The starting design is a 119-residue nanobody that sits against the helices and an adjoining strand of its target, a STAS-like domain-containing protein from Legionella.

Target sequence: MTSFKINLKDMIASEPSRASAVNIRKEILNLLKVYDTVQLDLKNVNFTPSVADEIIGVLATELGAVIFKQKIHLINVSESQKALMSHVVARRLINSEKSFHKL

Starting design: QVQLVESGGGLVQAGGTLKLSCAASGSISSFYSMAWYRQAPGKQRELVASIFAAGLTKYADSVKGRFTISKDNAENTLYLRMNSLKPEDTAVYYCKASVPRYGEPEDYWGQGTQVTVSS

A model of the two together, with the target as the first chain:
């Protein structure tokens, strides 16, 4: 029902690090304590793969595939960002599934 | 409506320290973010530092290592501690609050406080 929009460029430094990405993920999780969904606006954001993984990939792992899809909405996603986001989410969820199906 | 009142500006020699305060009329623990901006004569207003609800901070490159943003939720006050001040830090400093509303935050601004750094 309730949604909150984050302009992700406002949180990302000019030289983002994995450590700064962890803190951004904490802000997103804090908002999910109050709002049903969070919209992440990716306009004008340059991701390295490591930063994208730490913000979005790890978030998908922590929430799980169903909750992540329900609560996290990426908007204003460029074609290059779409490929990167799909990759980090899919990789994290595939690795999580492999651990679940350990034989 | 949120009212923001800055204080603590003044004249200081280069290398000096100032602490700015911004008193808010509402509970800042519920704000999405707060920030300090500054505007020097003939220049555009620029971001100095931001602080977000869960403690994420962001600084302009020109002030990193010299300035520290903080807040006190009990006092509903935002702070900027400015160390190693330079003449180029001379500006009017403005407090900004981004308050959650239906889907997007609303922004509120203070009237500003003058900081003058002499060489």

Numbering is sequential along each chain, with no antibody scheme. In the binder's CDR2, F52, A54 and L56 lie against the target's helical face around M11 and E27, the loop's backbone hydrogen-bonds to target E27, and K58 reaches the backbone of target D10. Y32 of CDR1 rests on target F4, M11 and L31. CDR3 follows the strand: G103 pairs backbones with target K5, E104 forms a salt bridge with that lysine, and P105 leans on target F4.

All structures and outcomes here are computed, not measured. Each design is compared with its parent, the best design so far.

Does the A54L design gain or lose affinity for the target compared with the starting design?

Prediction: It gains affinity. Binder A54 touches target E27 and N30. Leucine keeps both contacts, along with the backbone hydrogen bond to E27, and extends to target K26. Even charged residues have hydrocarbon stems, and the longer side chain probably covers more of that surface. A54L is carried forward.

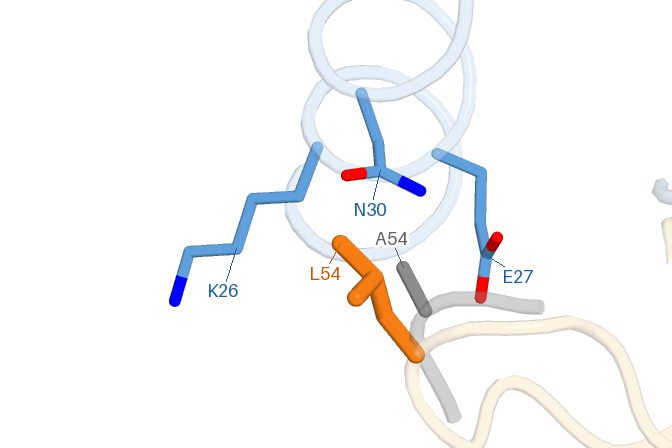
A54L beside target K26, E27 and N30, with the old side chain in gray, the new one in orange and target residues in blue. In every panel, a dashed line is a polar contact in that particular model; the text goes by what most predictions agree on, which may be fewer bonds.

Does L56A leave binding unchanged?

Prediction: No, binding goes down sharply. In the parent, binder L56 nestles among target M11, N23, I24 and E27. The alanine design cannot be placed reliably, so its contacts are unknown, but a methyl group is presumably too short to fill this site. Leucine stays.

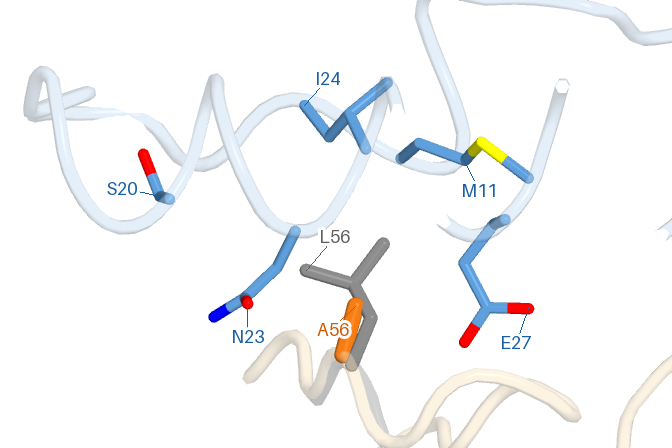
L56A overlaid on the parent's pose, with target M11, S20, N23, I24 and E27.

What is the binding outcome of Y32F?

Prediction: A reduction. Phenylalanine, which lacks tyrosine's hydroxyl, still meets target F4, M11 and L31 and adds I6. Elsewhere, binder K58 gains packing against target D10 and a hydrogen bond to its backbone. However, binder L56 loses its backbone bond to target E27, and binder G103 and E104 lose their hydrogen bond and salt bridge to target K5. The hydroxyl may help seat the ring in a way that suits the wider interface. The parent keeps Y32.

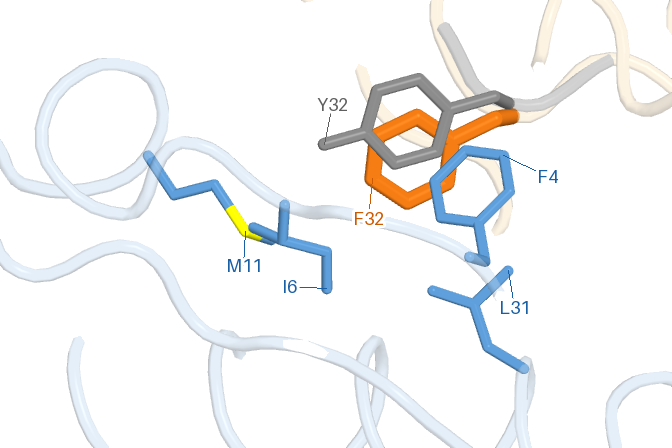
Y32F among target F4, I6, M11 and L31.

What happens to binding when the binder carries F52Y?

Prediction: Binding probably deteriorates severely. Binder F52 lies against target M11 and E27, whereas the tyrosine design finds no dependable binding position. The added hydroxyl may lack room, or may disturb E27 where it holds the CDR2 backbone. The mutation is dropped.

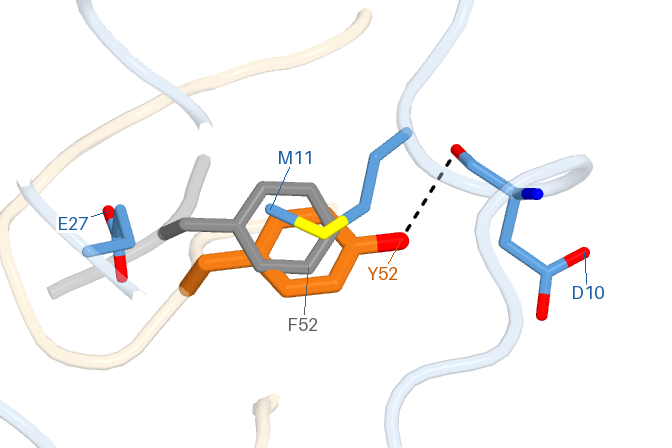
F52Y near target D10, M11 and E27.

Compared with the parent, does the A53L design gain or lose affinity?

Prediction: It loses a great deal of affinity. In the parent, A53 of CDR2 contributes a backbone hydrogen bond to target E27. With leucine, the arrangement of the complex becomes uncertain. A plausible reading is that extra bulk here pushes the loop away from E27, although the same substitution suits neighbouring position 54. Alanine is retained.

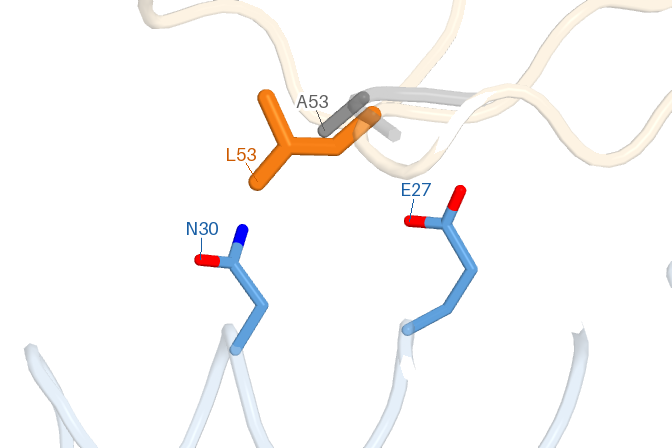
A53L overlaid on the parent's pose, with target E27 and N30.

Is binding unchanged by Y32A?

Prediction: No, binding falls steeply. The binder's tyrosine spans target F4 on the strand and M11 and L31 on the helices. Alanine yields no trustworthy complex, probably because it leaves this hydrophobic patch uncovered. The parent stands.

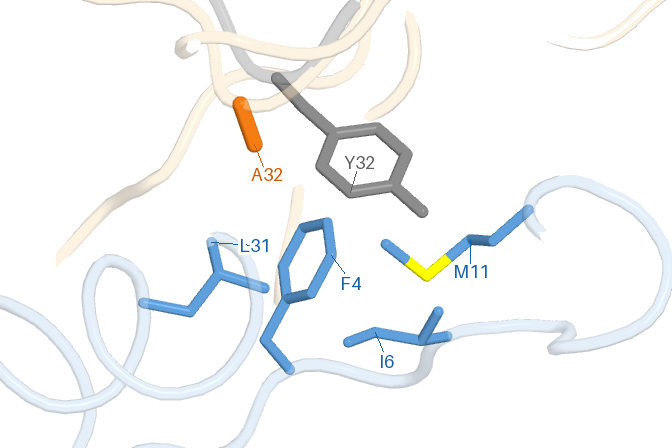
Y32A with target F4, I6, M11 and L31.

What does Y32G do to binding?

Prediction: A large reduction. Glycine removes the whole side chain that meets target F4, M11 and L31, and the binder has no clear placement. Added flexibility in CDR1 could contribute, but the alanine result suggests that losing the ring is enough. Y32 stays.

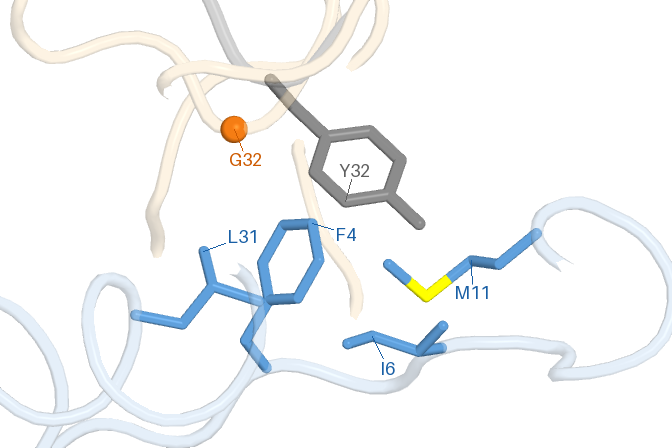
Y32G facing target F4, I6, M11 and L31.

How does binding respond when the binder carries Y32L?

Prediction: Binding probably becomes much weaker. Leucine keeps contact with target F4 and picks up Y35, but gives up M11 and L31. Binder A53 also loses its backbone bond to target E27. Hydrophobicity alone appears insufficient, since a branched side chain does not cover the patch as the flat ring does. The mutation is set aside.

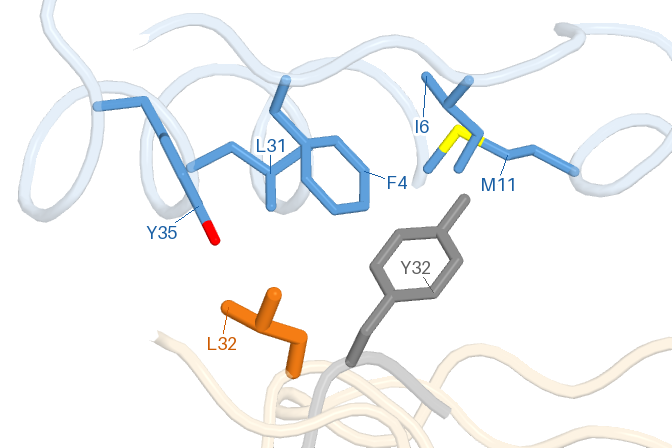
Y32L with target F4, I6, M11, L31 and Y35.

Does the Y32H design gain or lose affinity relative to the parent?

Prediction: It loses affinity by a wide margin. Of tyrosine's target partners F4, M11 and L31, histidine retains only F4. The binder shifts, and its G103 hydrogen bond and E104 salt bridge to target K5 disappear. This smaller, more polar ring seems a poor match for the hydrophobic patch. The parent is kept.

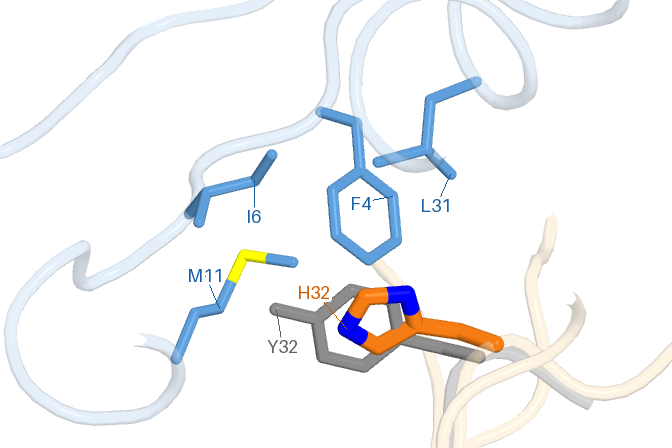
Y32H beside target F4, I6, M11 and L31.

Does binding stay the same with L56D?

Prediction: No, binding drops heavily. Binder L56 contacts target M11, N23, I24 and E27, while the aspartate design has no reliable docking position. A carboxylate would probably be costly to bury beside methionine and isoleucine, and could be repelled by E27. L56 remains.

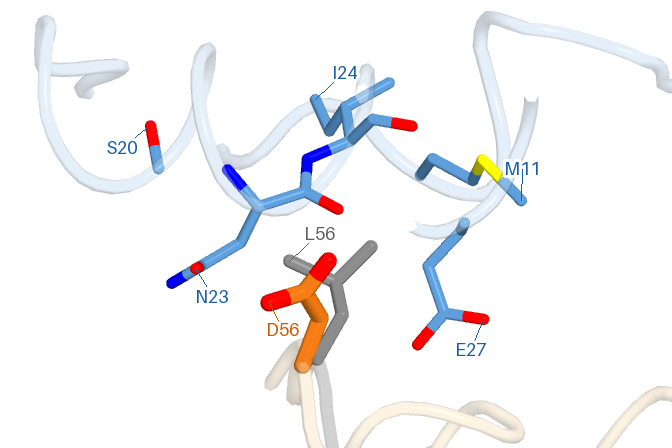
L56D overlaid on the parent's pose, with target M11, S20, N23, I24 and E27.

What is the binding outcome of G103V?

Prediction: No meaningful shift. In the parent, binder G103 makes backbone-to-backbone hydrogen bonds with target S3 and K5. Valine preserves the K5 bond and loses the one to S3. The position may tolerate a side chain because it works through its main chain. With no clear gain, glycine stays.

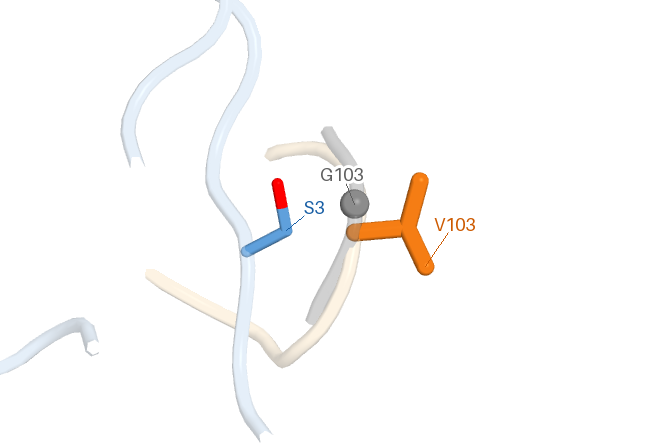
G103V next to target S3.

What happens to binding when the binder carries Y102N?

Prediction: Binding probably improves. Y102 in CDR3 rests against target T2. Asparagine exchanges that contact for a hydrogen bond to the backbone of target S3. A small polar residue plausibly suits the strand's available backbone groups better than a bulky ring. The parent now becomes A54L/Y102N.

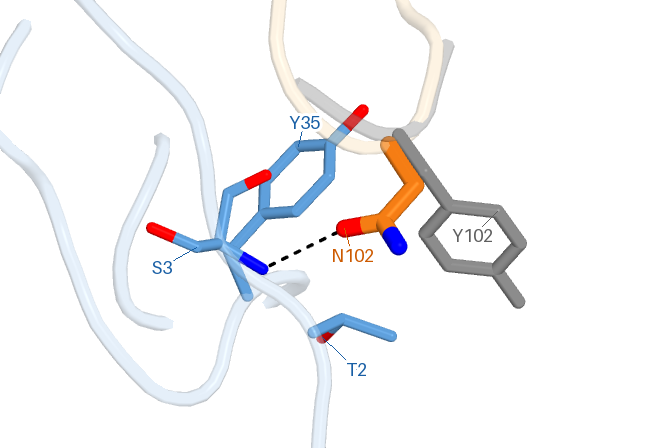
Y102N with target T2, S3 and Y35.

On this new parent, does F52Y gain or lose affinity?

Prediction: It loses substantial affinity. Binder F52 still sits on target M11 and E27, and tyrosine again leaves the complex poorly defined. The change in CDR3 apparently does nothing to accommodate a hydroxyl in CDR2. Phenylalanine is retained.

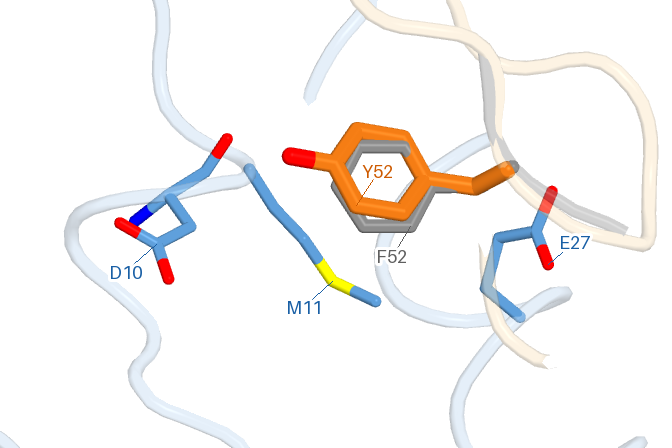
F52Y overlaid on the parent's pose, with target D10, M11 and E27.

Does P100Y leave binding unchanged?

Prediction: No, binding goes down greatly. P100 in CDR3 lies against target Y35, and no convincing placement emerges once tyrosine replaces it. Proline's restricted backbone may shape the loop, or the larger ring may simply not fit; the contacts cannot separate these explanations. Proline stays.

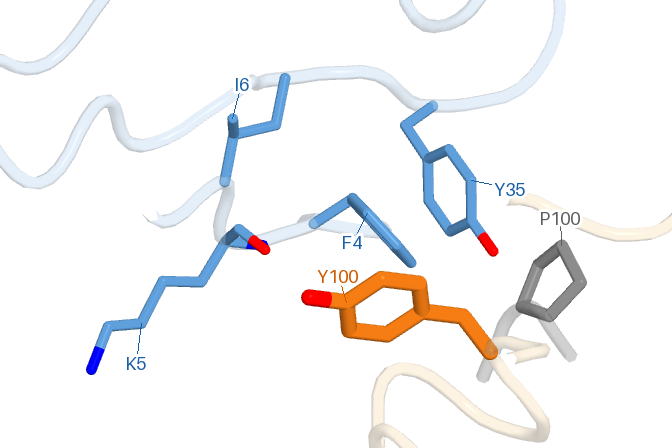
P100Y overlaid on the parent's pose, with target F4, K5, I6 and Y35.

What is the binding outcome of L56A in the A54L/Y102N parent?

Prediction: A large reduction, as before. Binder L56 retains its seat among target M11, N23, I24 and E27 in this parent, and the alanine design again cannot be positioned with confidence. The new bond at the strand does not seem to offset weaker packing at the helices. The mutation is dropped.

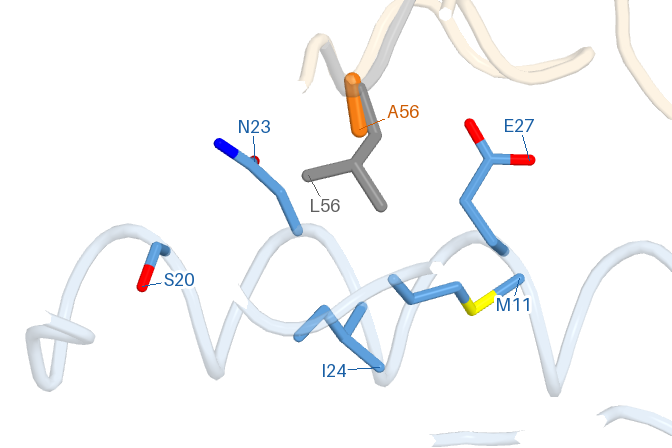
L56A placed on the parent's pose among target M11, S20, N23, I24 and E27.

What becomes of binding when the binder carries Y32M?

Prediction: Binding probably deteriorates severely. In the current parent, binder Y32 contacts target F4, I6, M11 and L31. Methionine reaches F4 and I6 on the strand but misses both helical residues. Its flexible chain seems unable to replace a broad, rigid ring. Tyrosine is kept.

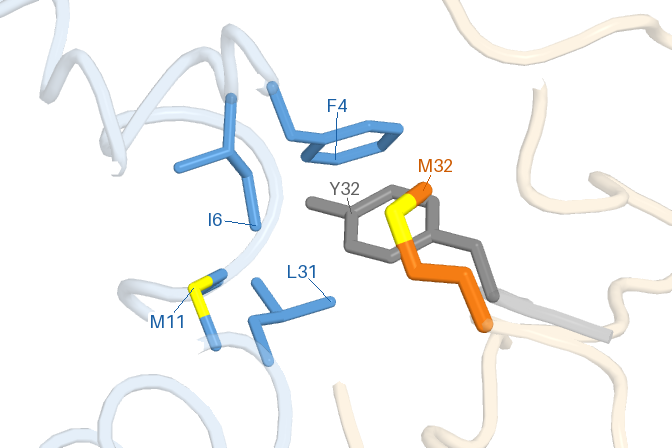
Y32M among target F4, I6, M11 and L31.

Does the K58D design gain or lose affinity against the parent?

Prediction: It loses much of its affinity. In this parent, binder K58 hydrogen-bonds to the backbone of target K9 and lies along I12. The aspartate design has no well-defined complex. Aspartate is shorter, oppositely charged and unable to donate that bond, and nearby target D10 may repel it. Lysine stays.

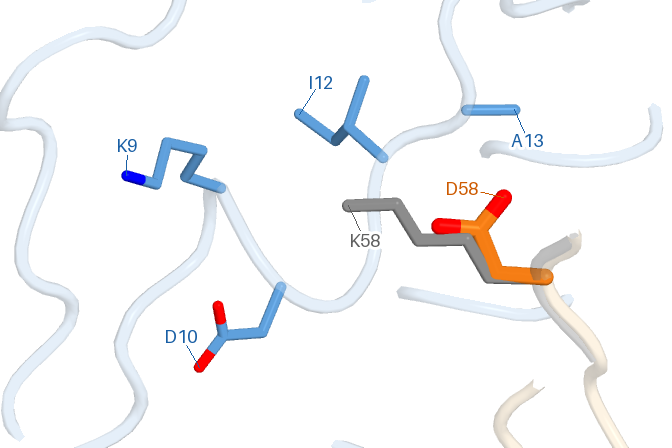
K58D overlaid on the parent's pose, with target K9, D10, I12 and A13.

The best design overall is A54L/Y102N. It is predicted to bind far better than the starting design, and its interface is modelled with confidence. That interface also includes a hydrogen bond from binder framework residue D61 to target S14.

Final design: QVQLVESGGGLVQAGGTLKLSCAASGSISSFYSMAWYRQAPGKQRELVASIFALGLTKYADSVKGRFTISKDNAENTLYLRMNSLKPEDTAVYYCKASVPRNGEPEDYWGQGTQVTVSS

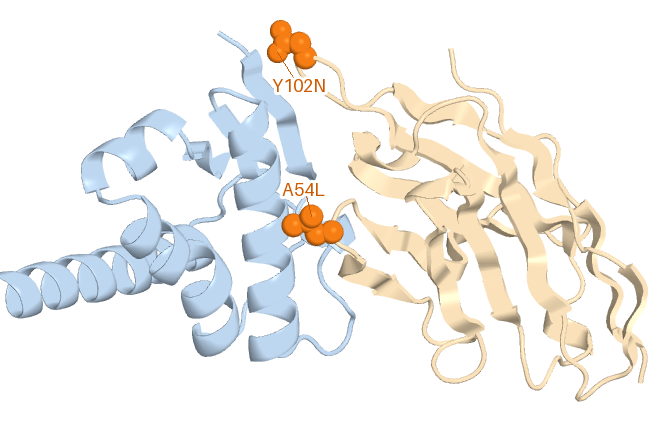
The whole final complex, with the target in pale blue, the binder in pale orange and the A54L and Y102N side chains as orange spheres.

For this target, the predictions favor a binder that covers the hydrophobic surface around target M11 while keeping backbone hydrogen bonds to target E27 and the strand. Binder positions 32, 52 and 56 appear to carry the packing, with tyrosine, phenylalanine and leucine preferred respectively. Around them, the predictions favor a small alanine at 53, a longer leucine at 54 and a lysine at 58 that reaches the target's backbone. In CDR3 they favor proline at 100 and a compact, hydrogen-bonding asparagine at 102, while 103 accepts glycine or valine.

The changes to avoid, by the same predictions, are shortening or charging position 56, adding a hydroxyl at 52, adding bulk at 53, placing tyrosine at 100 and reversing the charge at 58. At 32, even phenylalanine is expected to weaken binding, and small, aliphatic or histidine replacements are expected to cost far more.